# Fitting a nanobody to an S24 family peptidase

A surface made of strands and loops asks a binder to cover nonpolar side chains while still satisfying nearby charges and exposed backbone groups. Here that surface belongs to an S24 family peptidase from Faecalibacterium prausnitzii, and the binder is a 117-residue nanobody. Every structure and outcome below is a computer prediction, with nothing measured in a lab.

Target sequence, possibly a single domain: MDGMEPRYHSGQIVWVKRCEELECGDIGIFVYDDCGYLKKYDEHTPDKSQAELLTDSYGVVHNQPVLVSLNTKYSPILISPEQRFEVVGKVLN

Starting nanobody: QVQLVESGGGLVQPGGSLRLSCAASRSISSDYGWGWYRQAPGKERESVASHFPGLFTYYADSVKGRFTISRDNAKNTVYLQMNSLKPEDTAVYYCTTNDMYGGDPSWGQGTQVTVSS

This is the structural model for those sequences.
């Protein structure tokens, strides 16, 4: 069945699975810096200013989480490791 | 620019209840999310509760079952009902609202909650 998937809108019924990890391209619900978001999850290679903060104790540099709006008029949110970030769940529909 | 004003804080004994209010200076779209966060002295801010319109309400594990967020759209006001208060709940409480799809949040000035025997 081919169709155009609609944007998420107020009043829309959304099914959410509680989980702590998402794959790139998943639509998720997040709390970042004490604000709630409905966004697409993505990851980018961090720039030099962020790479040190994303390096673990074994010297491995991890990708930076990025929250991407489905509405292209909004800029992506690059997740700083210095701010509280929580994945609340994955949107299933 | 919307302004948010928190009220309802105060001194309460453990086991007591308080209801915090967050009044917006103007009508806010039903698409906007609302949240409460708190900051205790010497501690980092933490999210307490967030409302995701049309979806569900999130609560931090430390407050589940004790705190309830609600909204009165006619009054442009969001509430946080806090029951079974503990000394660990002592903090300044702030409300926020944002376009969940964009992300330019508005914050209030905070209201002090002190839980002490």
């Amino acid at each position: 069945m081919d169709g155009m998937e609609p944007r998420y809108h107020s009043g829309q019924i959304v099914w959410v699975k509680r989980c702590e990890e998402l794959e790139c391209g998943d639509i998720g619900i997040f709390v970042y810096d004490d604000c709630g978001y409905l966004k697409k999850y993505d990851e980018h290679t961090p720039d030099k200013s962020q790479a040190e903060l994303l390096t673990d104790s074994y010297g491995v540099v991890h990708n930076q989480p990025v929250l991407v709006s489905l509405n292209t008029k909004y800029s992506p949110i690059l997740i700083s490791p210095e701010q509280r970030f929580e994945v609340v769940g994955k949107v299933l529909n | 620019q919307v302004q948010l004003v928190e009220s309802g804080g105060g001194l309460v004994q453990p086991g007591g209840s308080l209801r915090l209010s967050c009044a917006a200076s103007r009508s806010i779209s039903s698409d906007y999310g609302w949240g409460w966060y708190r900051q205790a002295p010497g501690k980092e801010r933490e999210s307490v509760a967030s409302h995701f319109p049309g979806l569900f309400t999130y609560y931090a594990d430390s407050v589940k079952g004790r705190f309830t967020i609600s909204r009165d759209n006619a009054k442009n006001t969001v509430y946080l009902q806090m029951n079974s208060l503990k000394p660990e709940d002592t903090a300044v409480y702030y409300c926020t609202t944002n376009d969940m799809y964009g992300g330019d949040p508005s914050w209030g000035q905070g209201t002090q909650v002190t839980v002490s025997s």

Numbering runs sequentially along each chain, without an antibody scheme. Each step edits the baseline, meaning the best nanobody so far.

## 1. S30→N

The binder's S30, in CDR1, has no stable contact with the target. Is S30→N harmful or helpful to the complex?

It is predicted to be harmful and is dropped. No reliable pose emerges, and the contacts do not explain why.

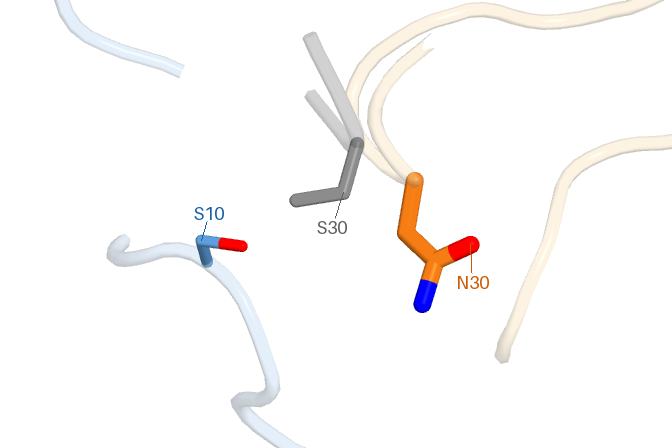
S30→N is shown with target S10, with the old side chain gray, the new one orange and the target blue. In every panel, a dashed line is a polar contact in that particular model; a bond that most other predictions lack is treated as absent in the text.

## 2. Y101→F

In CDR3, Y101 rests on target L38 and has backbone hydrogen bonds with K39 and S69. What is the binding outcome of Y101→F?

A predicted reduction, so tyrosine stays. The variant cannot be placed with confidence. The hydroxyl may matter, since nothing else is removed.

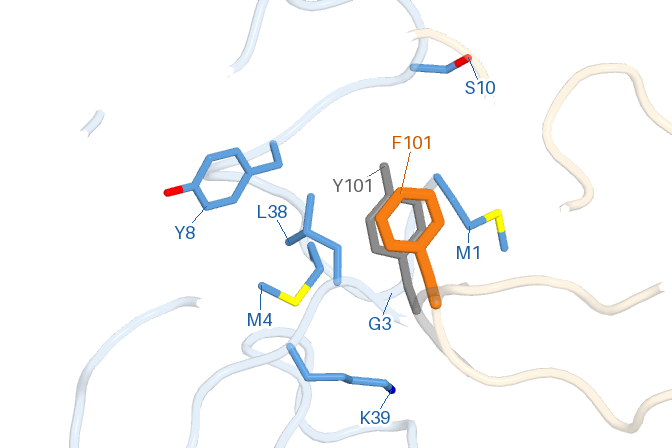
Y101→F is shown with target M1, M4, L38 and K39.

## 3. L55→P

L55 in CDR2 lies against target V14. Does L55→P damage the interface?

Yes, predicted binding suffers, and leucine remains. The new pose is uncertain, but proline's rigid ring may distort the loop.

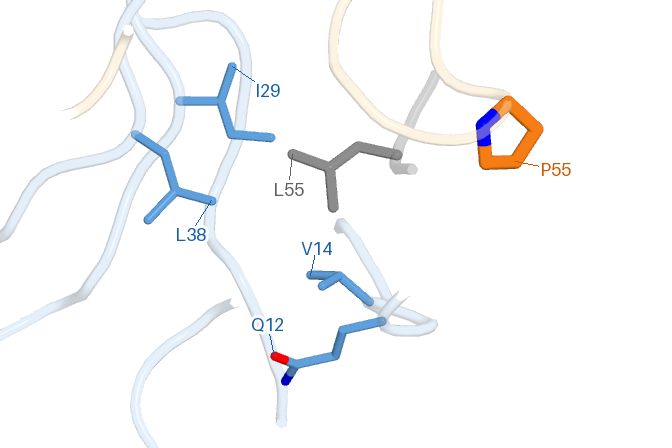
L55→P is overlaid on the earlier pose, beside target Q12, V14, I29 and L38.

## 4. G33→Y

G33 in CDR1 makes no lasting target contact. Does G33→Y make a better or a worse binder?

A better one in the model, and it becomes the baseline. Y33 lies over target C35 and G36, where its ring probably covers surface that glycine leaves bare.

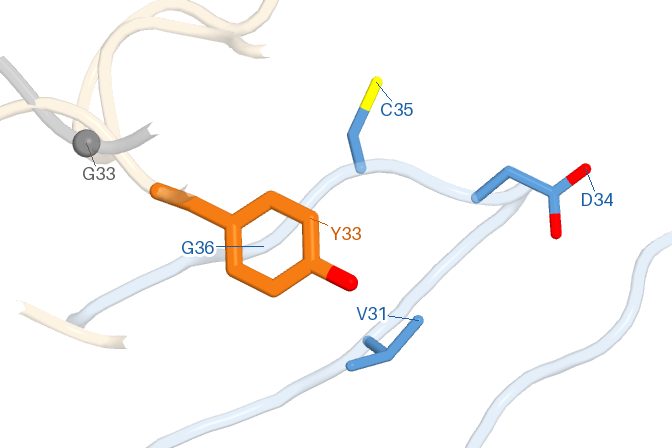
G33→Y is shown with target V31, D34, C35 and G36.

## 5. Y33→D/Y101→R

The binder's Y33 covers target C35 and G36, while its Y101 now contacts target M1, G3, M4, L38, K39 and Y74. Which direction does binding move with Y33→D/Y101→R?

Sharply downward in the prediction, and both edits are discarded. No dependable pose results. Replacing rings with charges probably sacrifices packing, though the two effects cannot be separated.

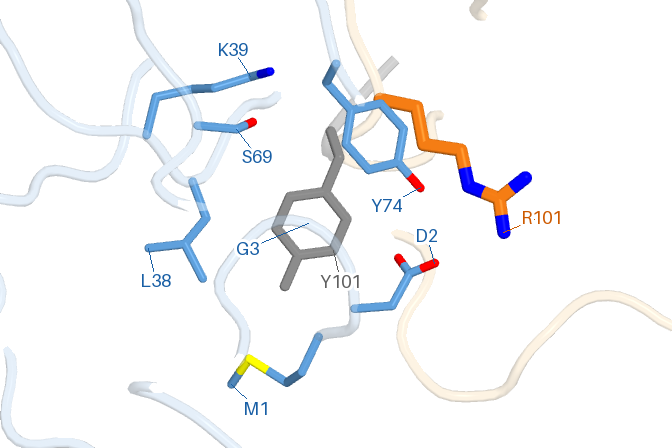
Y101→R is overlaid on the earlier pose, near target M1, L38, K39 and Y74.

## 6. D31→A/G103→P

D31 in CDR1 hydrogen-bonds to the backbone of target M1, near the similarly charged D2. G103 in CDR3 grazes target Y37. What does D31→A/G103→P do to affinity?

It greatly lowers predicted affinity, so the baseline stands. The pose is unresolved, but a lost hydrogen bond or a stiffened CDR3 may outweigh any relief from repulsion.

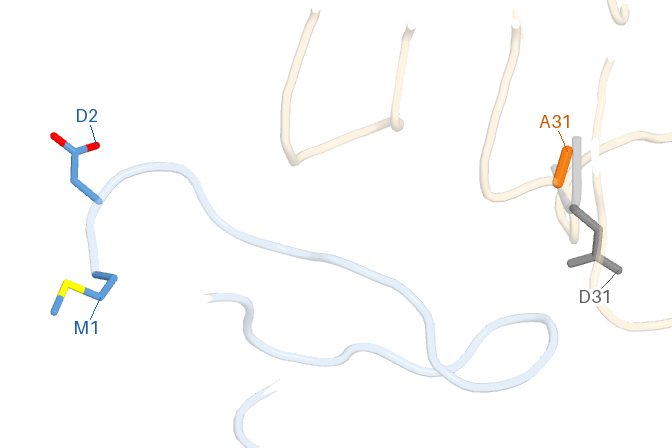
D31→A is shown with target M1 and D2.

## 7. L55→D/F56→M

In CDR2, L55 touches target V14 and I29, and F56 meets target V16, R18, I29 and V88. Is L55→D/F56→M harmful or helpful?

Harmful, by prediction, and neither edit is kept. D55 only brushes target R7, while M56 contacts R7, V16 and V88. Aspartate plausibly suits this nonpolar patch poorly, although methionine may share the blame.

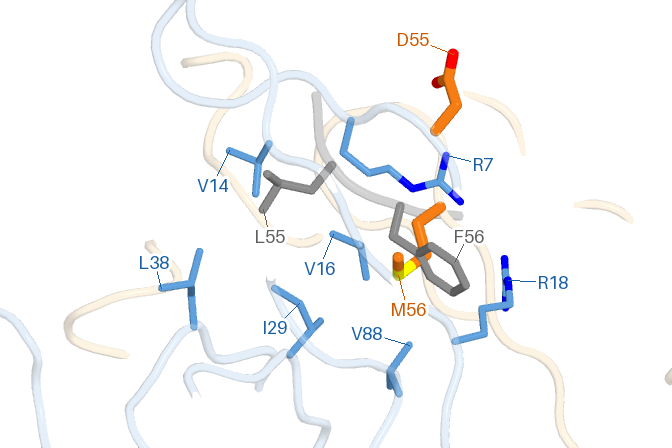
L55→D/F56→M is shown with target R7, V14, V16, I29 and V88.

## 8. Y33→S/P105→A

The binder's Y33 sits on target C35 and G36, and P105 in CDR3 also leans on C35. What is the binding outcome of Y33→S/P105→A?

A computed reduction, leaving the baseline unchanged. S33 touches target G36 and hydrogen-bonds to its backbone, but A105 scarcely reaches C35. The new bond apparently cannot replace the lost packing.

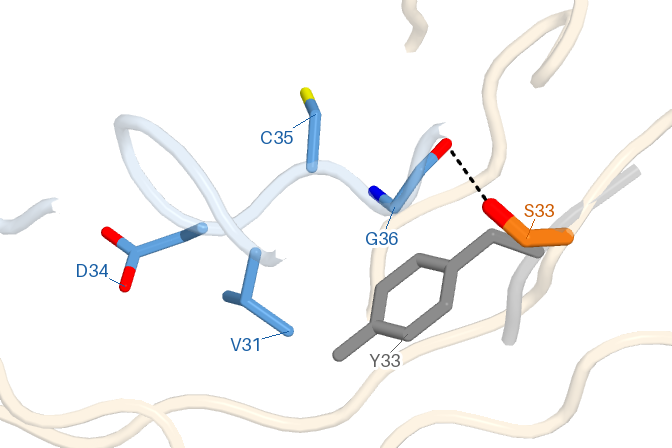
Y33→S is shown with target V31, D34, C35 and G36.

## 9. G102→R

G102 in CDR3 only skims target Y37 and Y74. Does G102→R damage the interface?

No, predicted binding benefits, and the edit joins the baseline. R102 lies against target Y74. Arginine's long chain and flat, charged tip suit aromatic rings, which may explain the gain.

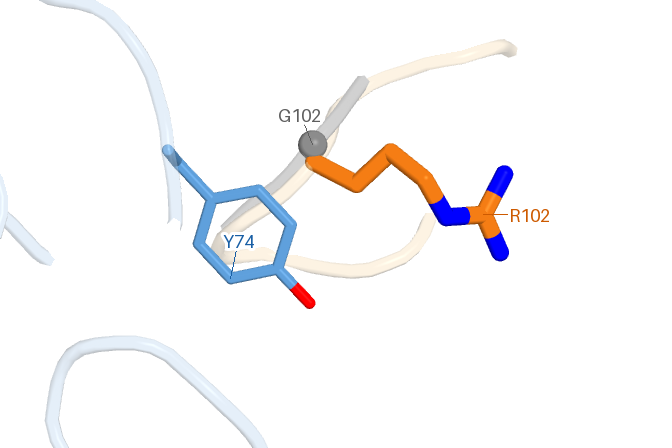
G102→R is shown with target Y74.

## 10. L55→F/Y101→K

The binder's L55 touches target V14. Its Y101 meets target L38 and Y74 and has a backbone hydrogen bond with K39. Does L55→F/Y101→K make a better or a worse binder?

A much worse one in the model, so it is set aside. F55 reaches target R7, V16, I29, L38 and V91, while K101 keeps K39 and Y74 but loses L38. The bulkier F55 may shift the binder, or lysine may be a poor substitute for the ring.

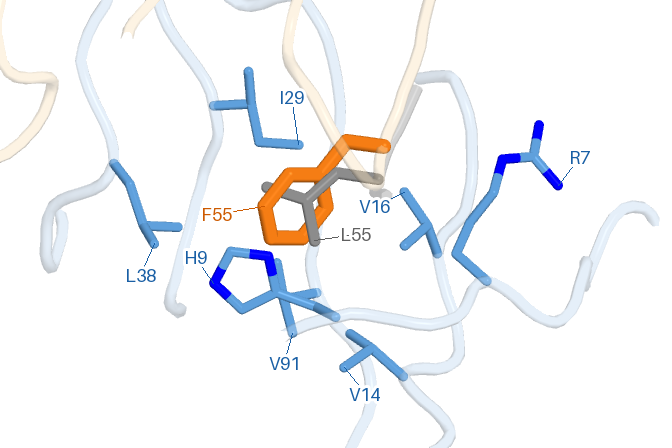
L55→F is shown with target R7, V14, V16, I29, L38 and V91.

## 11. L55→I/Y58→L

In CDR2, L55 contacts target V14, while Y58 rests on target R18 and E86 and hydrogen-bonds to the latter. Which direction does binding move with L55→I/Y58→L?

Predicted binding stays about flat, and the baseline is retained. I55 spans target V14, V16 and I29, while L58 keeps only R18. Added packing may offset the lost bond.

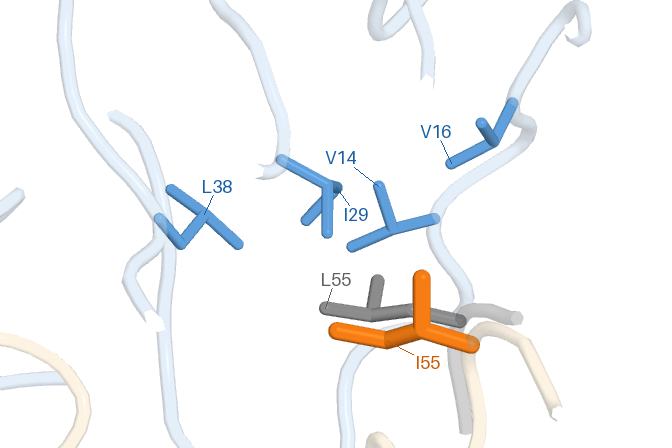
L55→I is shown with target V14, V16, I29 and L38.

## 12. L55→K

The binder's L55 still sits against target V14. What does L55→K do to affinity?

It lowers computed affinity and is dropped. K55 finds no stable partner, which suggests that a charged tip fits poorly on this hydrophobic surface.

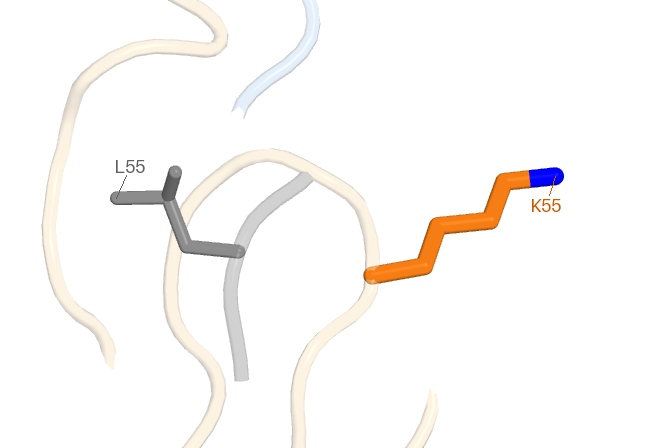
L55→K is shown with the old binder overlaid on the new pose and no target residue near enough to draw.

## 13. L55→I/F56→V

The binder's L55 meets target V14, and its F56 covers target V16, R18, I29 and V88. Is L55→I/F56→V harmful or helpful?

It is predicted to help, and both edits enter the baseline. I55 contacts target V14 and I29, while V56 only grazes I29 and V88. The binder's D31 and Y101 also gain contact with target M1. A more compact CDR2 may seat the nanobody better, but neither edit can claim the credit alone.

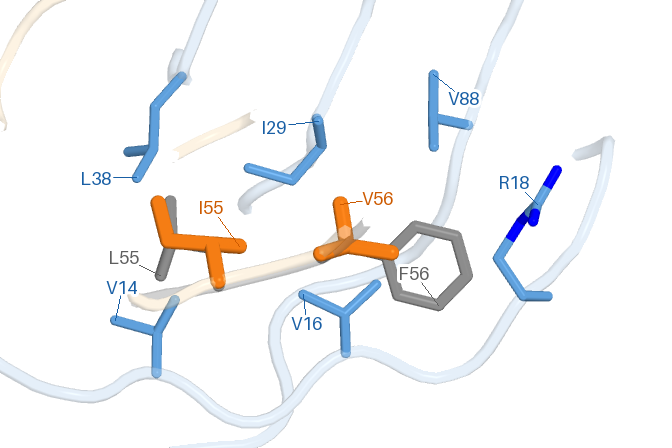
L55→I/F56→V is shown with target V14, V16, R18, I29 and V88.

## 14. D31→R/Y33→G

In CDR1, D31 touches target M1 and S10 and hydrogen-bonds to the M1 backbone, while Y33 covers target V31, C35 and G36. What is the binding outcome of D31→R/Y33→G?

A large predicted reduction, so neither edit stays. R31 touches target M1 and forms a salt bridge with D2, but G33 has no lasting contact. Given step 4, the missing ring probably accounts for some of the loss.

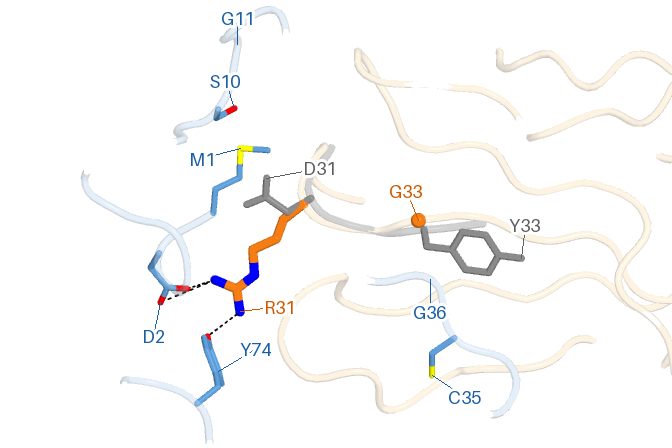
D31→R/Y33→G is shown with target M1, D2, S10, C35 and G36.

## 15. F52→A

F52 in CDR2 nestles against target I29, V31, G36 and Y37. Does F52→A damage the interface?

Yes, modelled binding suffers badly, and phenylalanine is retained. A52 reaches only target I29, and the binder's I55 shifts from target V14 and I29 to V16 and R18. The ring seems both to fill space and to position the loop.

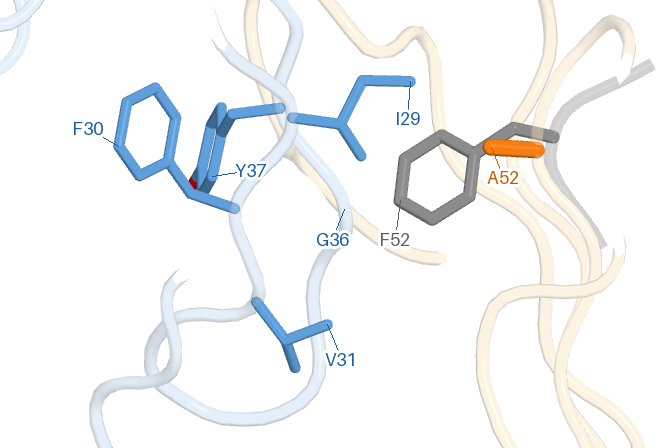
F52→A is shown with target I29, F30, V31, G36 and Y37.

## 16. T57→S/Y58→L

In CDR2, T57 has no regular partner, while Y58 lies against target R18, E86 and V88 and hydrogen-bonds to E86. Does T57→S/Y58→L make a better or a worse binder?

Neither, as the prediction is comparable, and the baseline stands. S57 brushes target E5, and L58 keeps V88. As in step 11, the bond to E86 appears dispensable.

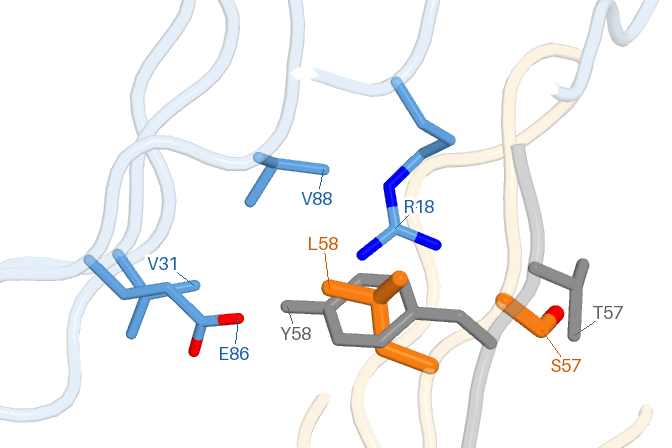
T57→S/Y58→L is shown with target R18, V31, E86 and V88.

## 17. N98→K

N98 in CDR3 touches target C35 and hydrogen-bonds to the G36 backbone. Which direction does binding move with N98→K?

Steeply downward in the model, so asparagine stays. No trustworthy pose remains. Lysine is longer and charged, and probably cannot reproduce this close polar fit.

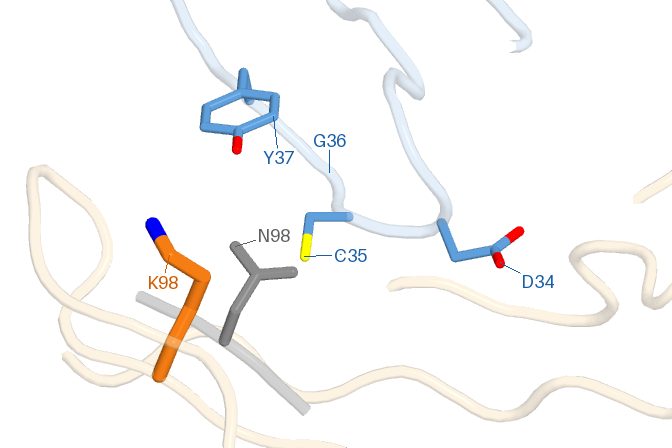
N98→K is shown with target D34, C35, G36 and Y37.

## 18. Y33→W

The binder's Y33 rests on target V31, C35 and G36. What does Y33→W do to affinity?

Predicted affinity holds about steady, and tyrosine is kept. W33 preserves those contacts and adds target D34, suggesting that the larger ring fits but offers little extra.

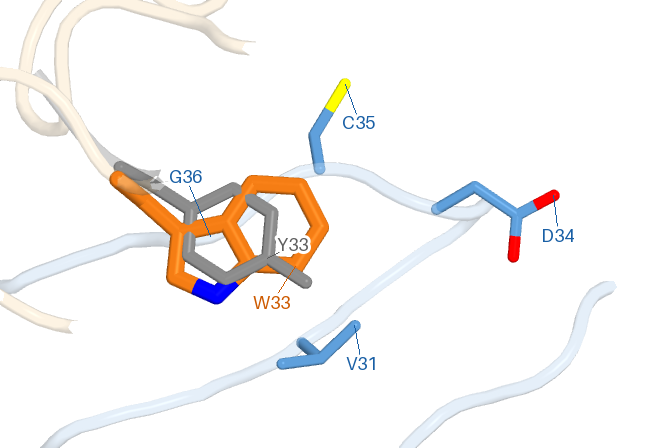
Y33→W is shown with target V31, D34, C35 and G36.

## What this target wants

The best design comes from step 13 and carries G33→Y/L55→I/F56→V/G102→R. Its interface is modelled with confidence, and its predicted binding is far better than that of the starting nanobody.

Final sequence: QVQLVESGGGLVQPGGSLRLSCAASRSISSDYYWGWYRQAPGKERESVASHFPGIVTYYADSVKGRFTISRDNAKNTVYLQMNSLKPEDTAVYYCTTNDMYRGDPSWGQGTQVTVSS

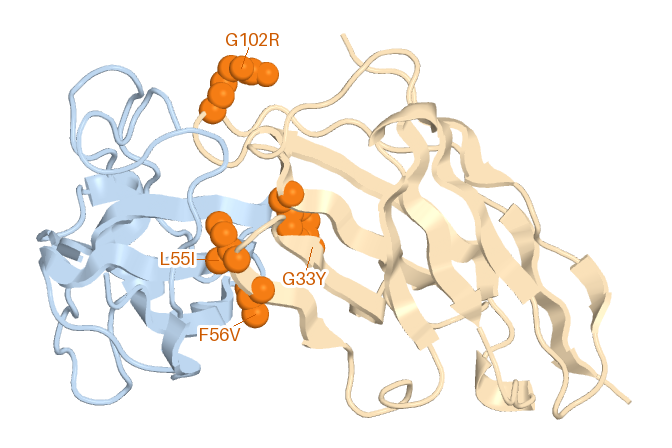
The whole final complex is shown with the target pale blue, the binder pale orange and the changed side chains as orange spheres.

The predictions favor covering the target's surface around V31, C35 and G36 with aromatic rings: phenylalanine at binder position 52, and tyrosine or tryptophan at 33. In CDR3 they favor asparagine at 98 for the target's G36 backbone, tyrosine at 101 beside target L38, and arginine at 102 against target Y74.

Near target V14 and I29, the preferred binder pair is the branched, nonpolar I55 and V56, while position 58 tolerates leucine. The binder's D31 bonds to target M1, and its framework E44 and R45 form salt bridges with target R84 and D34, although no step isolates their value.

The predictions argue against proline or charge at binder position 55, lysine at 98, asparagine at 30, small residues at 33 or 52, and even the loss of the hydroxyl at 101.